# Designing an antibody against a glutaredoxin family protein

A tryptophan in a loop, offering a broad aromatic face, was the most distinctive residue of the chosen site on this target, a glutaredoxin family protein. The site also took in strands and helices rich in acidic side chains. The binder was an antibody Fv.

Target sequence: MVNAMASLTLYGRAWCHLCDDMRTALAPLLAEYGAQLEVIDIDADPSLEARYNDWVPVLVHEGVELCHYHLDEARVRAALAGHHATPPR

Starting design: VH: QVQLVQSGAEVKKPGSSVKVSCKASGGTYSIRNLGWVRQAPGQGLEWVGSVKSIRGAANYARKFQGRVTITADKSSNIAYMELTSLRFEDTAVYYCARYLFRMIITDDDILFIRFDVWGQGTTVTVSS VL: QSALTQPPSASGSPGQSVTISCTGTYNDIGRYGSVSWYQQHAGKVPKLMIFEVNKRASGVPDRFSGSKSGNTASLTVSGLQAEDEADYYCSSAAGSSFHIVFGGGTKLTVL

Modelled complex:
Amino acid sequence: MVNAMASLTLYGRAWCHLCDDMRTALAPLLAEYGAQLEVIDIDADPSLEARYNDWVPVLVHEGVELCHYHLDEARVRAALAGHHATPPR
Amino acid sequence: QVQLVQSGAEVKKPGSSVKVSCKASGGTYSIRNLGWVRQAPGQGLEWVGSVKSIRGAANYARKFQGRVTITADKSSNIAYMELTSLRFEDTAVYYCARYLFRMIITDDDILFIRFDVWGQGTTVTVSS
Amino acid sequence: QSALTQPPSASGSPGQSVTISCTGTYNDIGRYGSVSWYQQHAGKVPKLMIFEVNKRASGVPDRFSGSKSGNTASLTVSGLQAEDEADYYCSSAAGSSFHIVFGGGTKLTVL
């Protein structure tokens, strides 16, 4: 198989109930699509903190925000469904 | 640039309690990511616990479960570690430290964690 | 959770390389790859040197490097200098419960 695993990025932080809820809601979608999630602590980078402080959790795919605060399942499914490329040659 | 300033040294009797404070300054929400590590005289570093993990559960080392309570007050940016039923072996320097994390979630969770800012330490001496 | 095993001491002469090992279980080191290294000079607070096995913290010189093979992580200090004399601790996040474990420490002496 020639395409990389689909990857989502969750910008979050410790002690964040909404962040925990979004990760929990994502788990079955990640399993269904064989995708991975990278969780990034915005407090590790002042520029990320400045950008996302009031919006966490923010879910991003390929630089495009899919949702924040709460999971938008339809947007996530659309993003993950479009990721798989053509079969092996 | 986050700075962590801890409360002063304590001398306590066995069976009593101690409450150590750690004030964060120079950043927002840094008290969320505070952990506590102790070092007995001439010994290595030992994890005590944290307020919460990214998984939402209180994270106390099993050795301290039932004797330690770690809390934080976001409005003042002060975290607290309270250790009860003190024993002679609880004599140590108690550090607060900020942790930062990254996770990769697939079939298995991979957690990357580091303590990049440390308080000056609080010496707690338990003696009769 | 089990402690990580480090040699209690290591030594080298100025300019040499010294490697400090940190051995744990599969679940402490081999599986998760969450190893960090801390330097502590006598009477001082710990300082983060290496994280995520091989990433240097800000301001840490190139002569400090980290690696992992199986259940053993290693800190290598090349071009050894007098100020490298300190205690060195490895740490790992063990299991899904967010339990931090530290090694027992290695006293590095510069001869």

Every structure and outcome here came from computation, and no binding was measured. The prefixes H: and L: mark the binder's heavy and light chains, each numbered sequentially rather than by an antibody convention. Residues without a prefix belong to the target.

At the start, CDR-H1 and CDR-H2 met the loop holding Arg13, Ala14 and Trp15, while CDR-H3 ran along the target's strand from Gln36 to Asp41.

## 1. H:Tyr99→His/H:Ile104→Val

In CDR-H3, H:Tyr99 rested against Ala14 and H:Ile104 against Glu38. Following these swaps, the binder was predicted to bind far more weakly, and they were dropped. The histidine only grazed Asp41, and the valine only brushed Gln36, Leu37 and Glu38. Both smaller side chains probably left gaps, though their effects could not be separated.

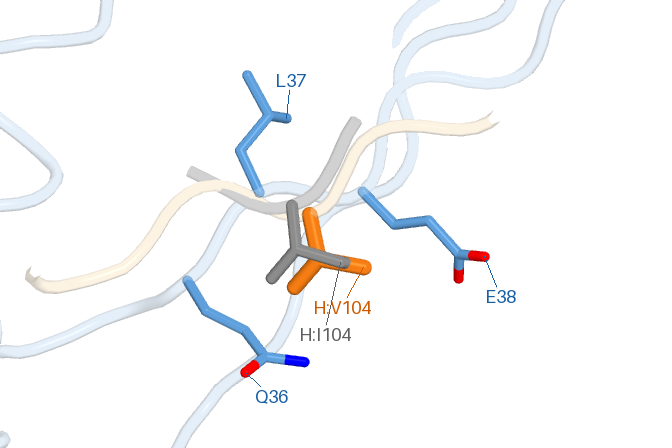
H:Ile104→Val beside Gln36, Leu37 and Glu38, with the old side chain gray, the new one orange and target residues blue. Only one of the repeated predictions is pictured each time, with dashes for its possible hydrogen bonds; only those that persist from model to model count as bonds in the text.

## 2. H:Arg32→Ile/H:Arg102→Thr

H:Arg32 of CDR-H1 lay against Trp15 and the like-charged Arg13, and H:Arg102 of CDR-H3 formed a salt bridge with Glu38. The variant, modelled with the target, was seemingly a far weaker binder and was discarded. It could not be placed reliably. Removing two positive charges opposite an acidic surface may have been costly.

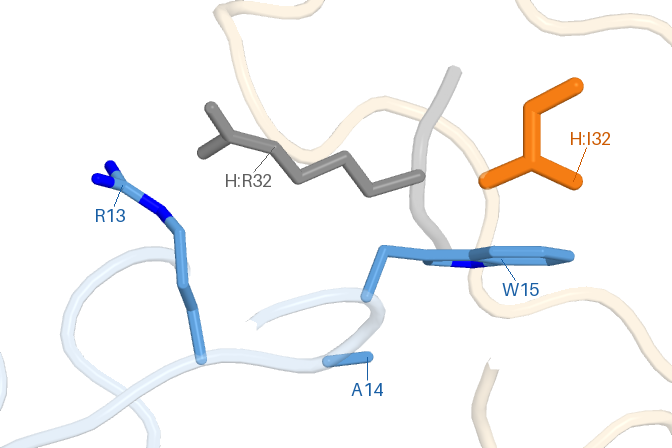
H:Arg32→Ile with Arg13, Ala14 and Trp15.

## 3. H:Tyr29→Arg/H:Asn33→Ile/H:Gly56→Asp

In CDR-H1, H:Tyr29 leaned on Arg13 and Asn53, and H:Asn33 hydrogen-bonded to Asp41. H:Gly56 of CDR-H2 just reached Asp20. The predicted interface after these swaps was far less stable, so none was kept. No trustworthy arrangement emerged. Arginine near Arg13 and aspartate near Asp20 could each have caused repulsion, and isoleucine could not supply the asparagine's side-chain hydrogen bond.

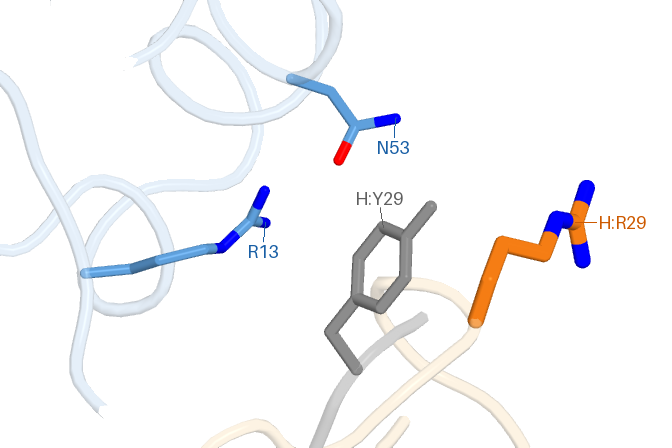
H:Tyr29→Arg near Arg13 and Asn53, with the variant overlaid on the earlier design's pose.

## 4. H:Ile104→Tyr

H:Ile104 sat against Glu38, next to the salt bridge made by H:Arg102. Under this swap, computed binding was far worse, and isoleucine stayed. The tyrosine both touched and hydrogen-bonded to Glu38, but H:Arg102 lost its packing there. The ring may have crowded the arginine, a reminder that a new hydrogen bond need not be a net gain.

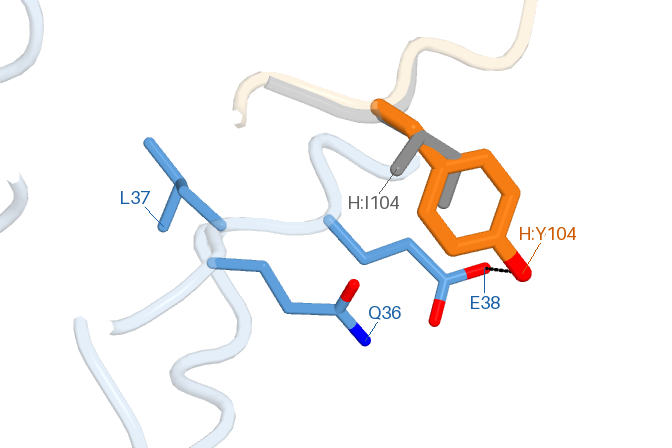
H:Ile104→Tyr beside Gln36, Leu37 and Glu38.

## 5. H:Arg55→Asn/H:Phe101→Asn/H:Ile105→Leu

H:Arg55 of CDR-H2 skimmed Asp20 and Arg23. In CDR-H3, H:Phe101 contacted Arg13, Ala14 and Asp41, with a backbone hydrogen bond to the last, while H:Ile105 lay against Leu37 and paired with its backbone. As a variant of the best design so far, this was a far weaker predicted binder and was set aside. Its position on the target was uncertain. Losing the phenyl ring was a plausible cause, though not an isolated one.

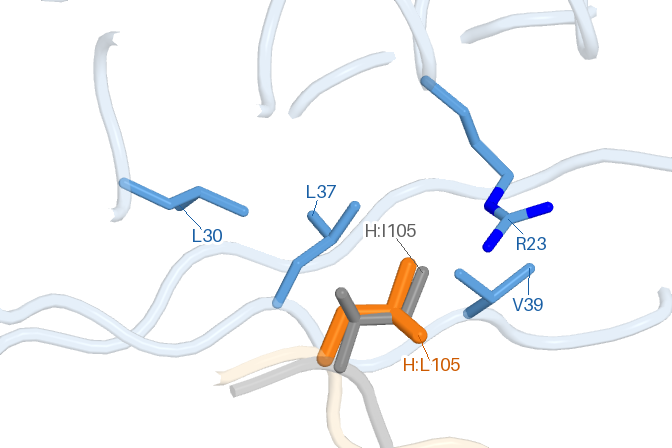
H:Ile105→Leu with Arg23, Leu30, Leu37 and Val39.

## 6. H:Ile105→Asp

H:Ile105 met Leu37 through both nonpolar packing and a backbone hydrogen bond. Following the swap to aspartate, the binder was expected to bind far more weakly, and the change was rejected. The model found no dependable complex. A carboxylate is costly to strip of water, and a leucine neighbour probably offered nothing in return.

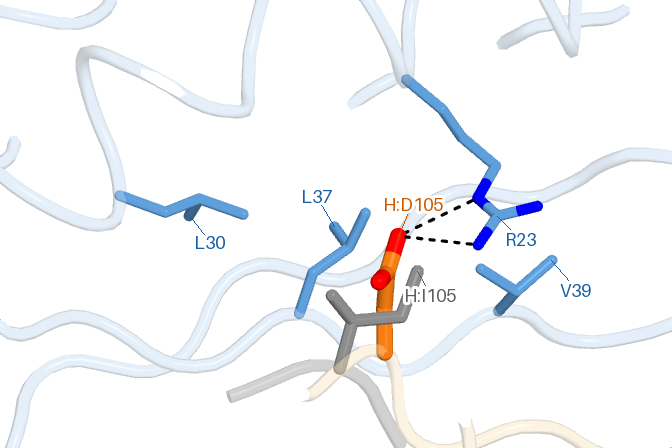
H:Ile105→Asp with Arg23, Leu30, Leu37 and Val39.

## 7. H:Ser53→Val

H:Ser53 of CDR-H2 made only glancing contact with Trp15. The valine variant, modelled in complex, was seemingly a stronger binder and became the best design so far. Valine lightly touched Ala14, Trp15 and Asp20, while H:Lys52 lost its packing against Trp15. A small nonpolar group may have suited this loop, but such light contacts did not fully explain the gain.

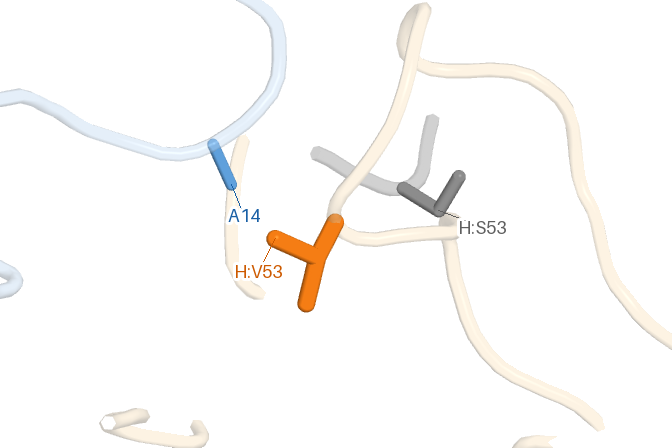
H:Ser53→Val beside Ala14.

## 8. H:Arg32→Asn/L:Ile100→Pro

H:Arg32 now lay along Arg13, Ala14 and Trp15 and formed a salt bridge with Asp43. L:Ile100 of CDR-L3 had no consistent contact with the target. The modelled interface after these swaps was far less stable, and both were abandoned. Asparagine retained only the Trp15 contact, and H:Lys52 returned to that ring. The lost salt bridge may have mattered, or the proline, also clear of the target, may have distorted its own loop.

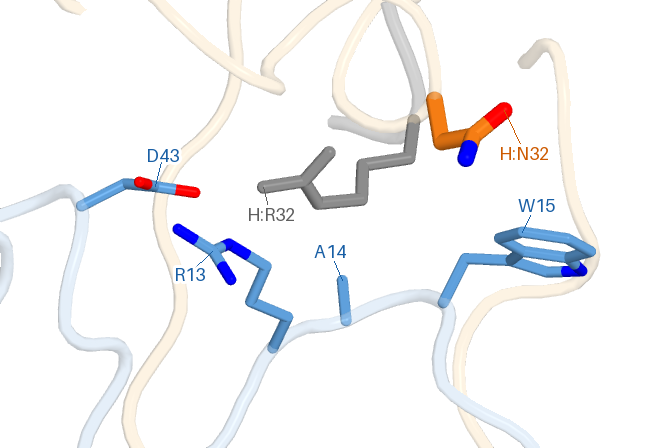
H:Arg32→Asn with Arg13, Ala14, Trp15 and Asp43.

## 9. H:Ile54→Phe/H:Leu100→Ile

H:Ile54 of CDR-H2 rested on Arg23, and H:Leu100 of CDR-H3 on Asp43 and Ala44. Under these swaps, predicted binding was better, and both were carried forward. The phenylalanine spread across Cys19, Asp20 and Arg23 and made a backbone hydrogen bond with Cys16, while H:Val53 gained one with Trp15. H:Ile100 added Asp41 to its position's contacts. Either loop may have seated more snugly, so neither swap could take the credit alone.

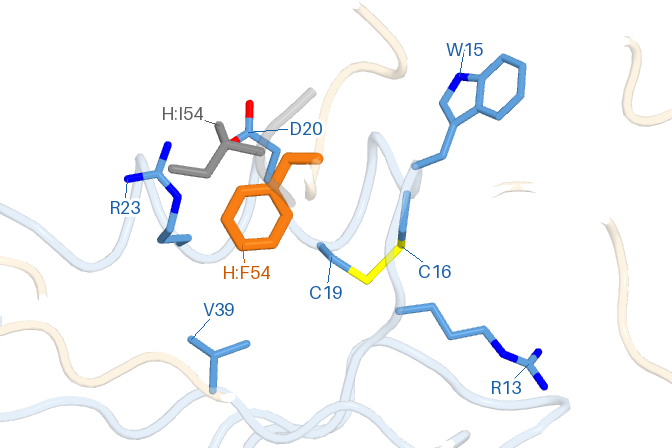
H:Ile54→Phe among Trp15, Cys16, Cys19, Asp20 and Arg23.

## 10. H:Asn33→Pro/H:Phe54→Ser/L:Gly95→Asn

H:Asn33 now touched Ala14, H:Phe54 held its contacts with Cys16, Cys19, Asp20 and Arg23, and L:Gly95 of CDR-L3 stood clear of the target. This variant was a stronger predicted binder and took over as the best design so far.

Proline nestled against Ala14 and Trp15, serine only brushed Trp15, Asp20 and Arg23, and L:Asn95 stayed out of contact. Elsewhere in CDR-H1, H:Tyr29 gained packing with Arg13 and H:Ile31 with Trp15, while H:Arg32 left the tryptophan's loop and added a salt bridge to Asp41. Proline restricts the backbone and may have driven this rearrangement, although it was not tested alone. The phenylalanine's broad contacts were apparently dispensable.

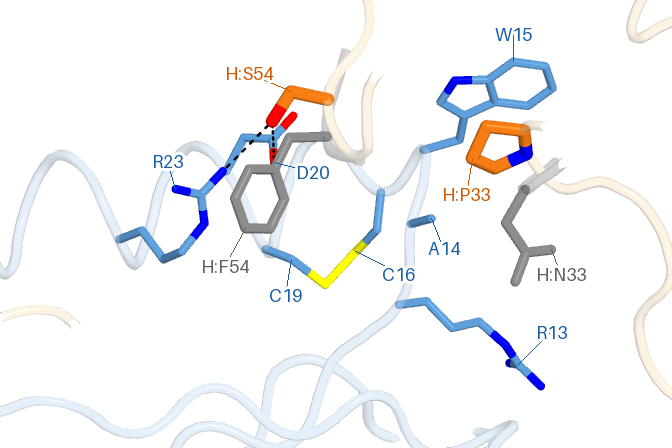
H:Phe54→Ser/H:Asn33→Pro with Ala14, Trp15, Asp20 and Arg23.

## 11. H:Arg55→Lys/H:Phe101→Ile

H:Arg55 lightly touched Trp15 and Asp20. H:Phe101 sat among Arg13, Ala14, Val39 and Asp41, its backbone hydrogen-bonded to Asp41. Following these swaps, the binder was computed to bind far more weakly, and neither was retained. Lysine just reached Trp15, isoleucine only grazed Val39 and Asp41, and H:Ile100 lost Asp43. Since lysine preserved the charge, the missing ring seemed the likelier cause.

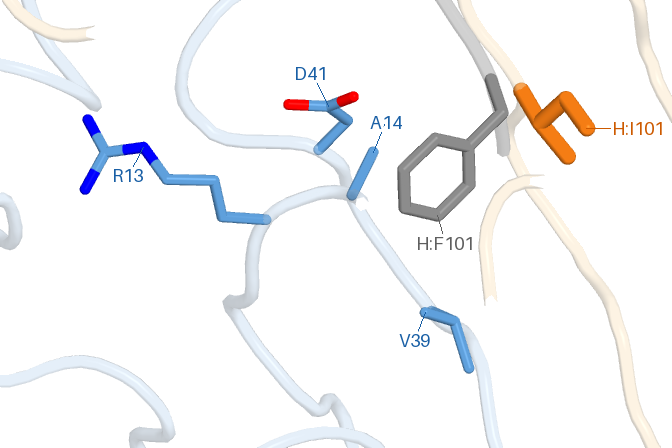
H:Phe101→Ile among Arg13, Ala14, Val39 and Asp41.

## 12. H:Tyr29→His/H:Arg32→Tyr/H:Arg98→Lys

H:Tyr29 leaned on Arg13, H:Arg32 formed salt bridges with Asp41 and Asp43, and H:Arg98 of CDR-H3 skimmed Asp43. The modelled variant was seemingly about the same as a binder, so the best design so far stood. Histidine stayed against Arg13 and hydrogen-bonded to it and to Asp43. The new tyrosine only brushed Asp43, lysine lost touch with the target, and H:Pro33 lost Trp15. The histidine's bonds may have offset the missing salt bridges.

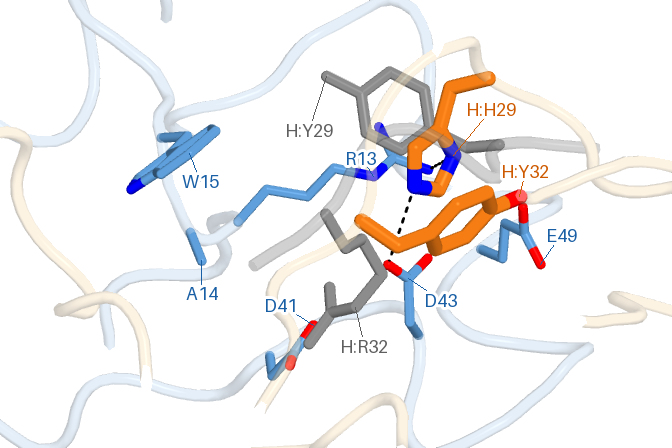
H:Tyr29→His/H:Arg32→Tyr with Arg13, Trp15, Asp41 and Asp43.

## 13. H:Arg55→Leu/H:Arg114→Ala

Both arginines were peripheral, H:Arg55 grazing Trp15 and Asp20, and H:Arg114 of CDR-H3 grazing Ala44. The predicted interface after these swaps was far less stable, and they were discarded. Neither replacement kept a regular contact. H:Thr28 also lost its hydrogen bond to Glu49, H:Tyr29 left Arg13, and H:Ile100 left Asp41, suggesting that the binder had shifted.

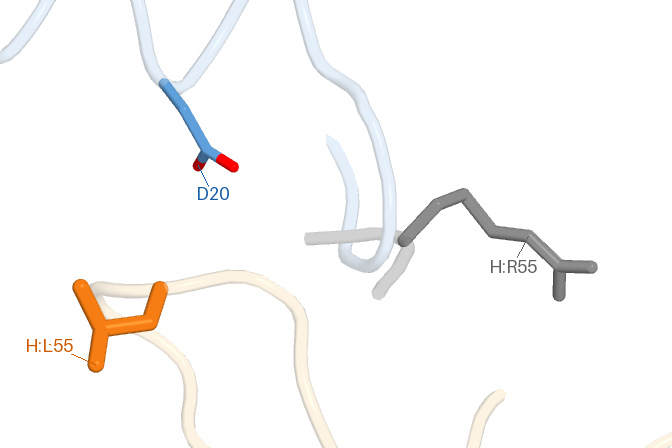
H:Arg55→Leu near Asp20, with the old binder overlaid on the new pose.

## 14. H:Arg114→Ala

Here the only change was at H:Arg114, with its faint contact to Ala44. Under this swap, expected binding was far worse, so arginine remained. Alanine did not reach the target. H:Phe101 gained a backbone-to-backbone hydrogen bond with Asp41, but H:Thr28 again lost its bond to Glu49, and H:Ile100 lost Asp43. The arginine's own contact hardly explained this; it may have supported the loop or supplied useful positive charge. This swap alone could have accounted for the previous design's result.

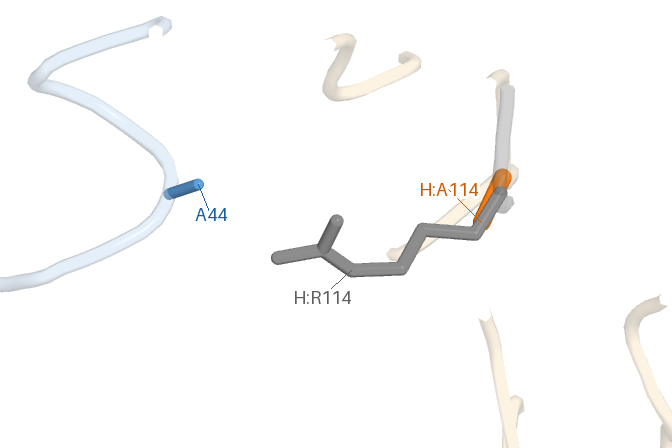
H:Arg114→Ala near Ala44.

## 15. H:Phe101→Arg

The ring of H:Phe101 occupied the space between Arg13, Ala14, Val39 and Asp41. As a variant of the best design so far, the arginine design was a far weaker predicted binder and was dropped. No convincing placement was found. Although Asp41 offered an opposite charge, a flexible cation beside Arg13 and two nonpolar residues was probably a poor substitute for a flat hydrophobic ring.

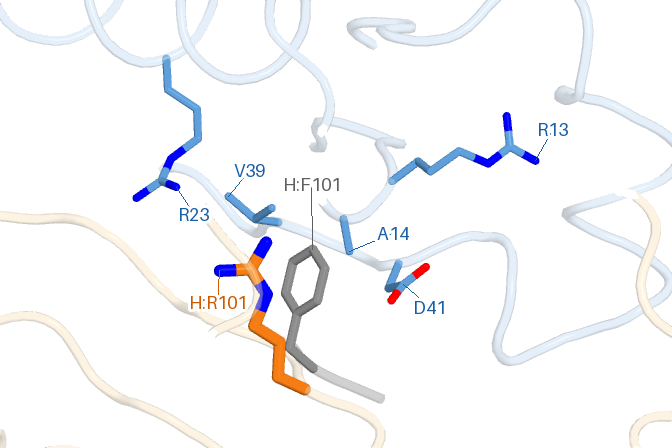
H:Phe101→Arg among Arg13, Ala14, Arg23, Val39 and Asp41.

## 16. H:Arg32→Ile/H:Pro33→Asn/H:Ile105→Leu

H:Arg32 paired with Asp41 and Asp43, H:Pro33 lay against Ala14 and Trp15, and H:Ile105 held Leu37. Following these swaps, the binder was predicted to bind far more weakly, and all were rejected.

Leucine preserved both the packing and the backbone bond with Leu37, but the two new CDR-H1 residues made only faint contacts. H:Lys52 lost its backbone hydrogen bond to Trp15, and H:Ile104 left Glu38. H:Arg55 gained contacts with Asp20 and a salt bridge to Asp21, apparently too little to compensate. The pattern pointed toward CDR-H1, without proving it.

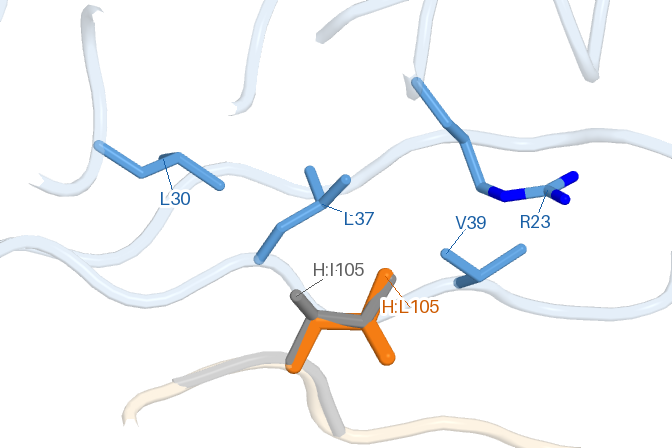
H:Ile105→Leu with Arg23, Leu30, Leu37 and Val39.

## 17. H:Phe101→Leu

H:Phe101 linked Arg13 and Ala14 in the target's loop to Val39 and Asp41 in its strand. The leucine variant, modelled with the target, was seemingly a far weaker binder, and phenylalanine stayed. Leucine only skimmed Val39 and Asp41, and H:Ile100 lost Asp43, just as with isoleucine here. Hydrophobicity alone appeared insufficient, and the ring's reach and flat shape probably mattered.

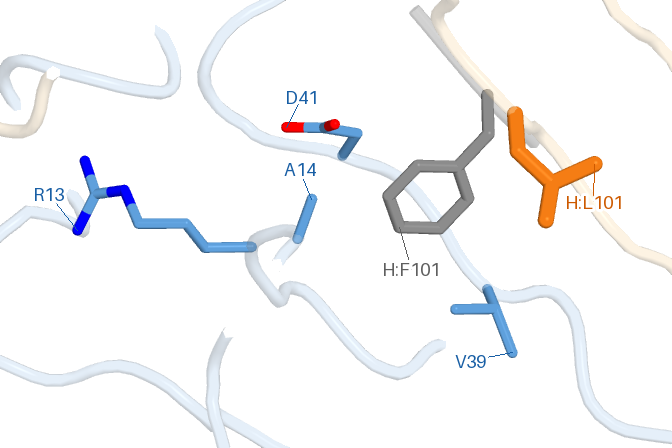
H:Phe101→Leu among Arg13, Ala14, Val39 and Asp41.

## The final design

Design 10 was the best overall, predicted to bind far better than the start, with a confidently modelled interface. Its net changes were H:Asn33→Pro/H:Ser53→Val/H:Ile54→Ser/H:Leu100→Ile/L:Gly95→Asn.

Final sequence: VH: QVQLVQSGAEVKKPGSSVKVSCKASGGTYSIRPLGWVRQAPGQGLEWVGSVKVSRGAANYARKFQGRVTITADKSSNIAYMELTSLRFEDTAVYYCARYIFRMIITDDDILFIRFDVWGQGTTVTVSS VL: QSALTQPPSASGSPGQSVTISCTGTYNDIGRYGSVSWYQQHAGKVPKLMIFEVNKRASGVPDRFSGSKSGNTASLTVSGLQAEDEADYYCSSAANSSFHIVFGGGTKLTVL

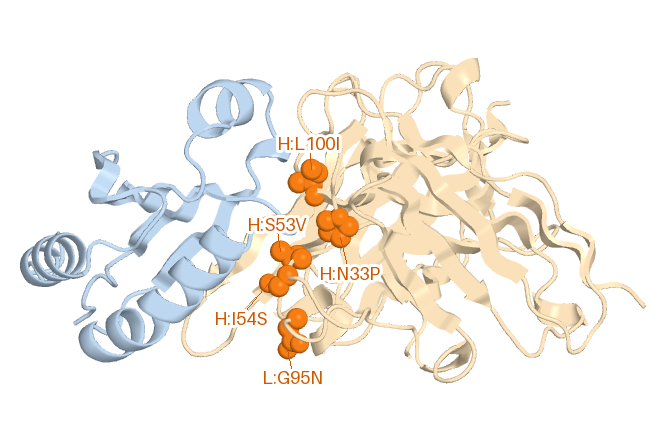
The whole final complex, with the target pale blue, the binder pale orange and side chains that differ from the start as orange spheres.

## What this target wants from a binder

The predictions favored a heavy-chain interface in which CDR-H3 paired with the target's strand, through backbone bonds from H:Phe101 to Asp41, H:Met103 to Val39 and H:Ile105 to Leu37. They favored an aromatic ring at H:101, a nonpolar side chain at H:105, and isoleucine at H:104 beside the H:Arg102 salt bridge to Glu38.

Around Ala14 and Trp15, the preferred design placed compact nonpolar residues, namely H:Ile31, H:Pro33, H:Val51 and H:Val53. Framework residues H:Ala72 and H:Lys74 also met the tryptophan, and H:Lys52 and H:Val53 made backbone bonds to it. Of the retained swaps, only H:Ser53→Val was tested alone, and H:54 did not appear to need bulk.

The acidic surface was best met by polar partners, with H:Arg32 at Asp41 and Asp43 and H:Thr28 at Glu49, although H:Arg32 seemed replaceable when a neighbour supplied hydrogen bonds. The predictions argued against an aliphatic or charged residue at H:101, aspartate at H:105, tyrosine at H:104, and trimming H:Arg114 merely because it made so little contact.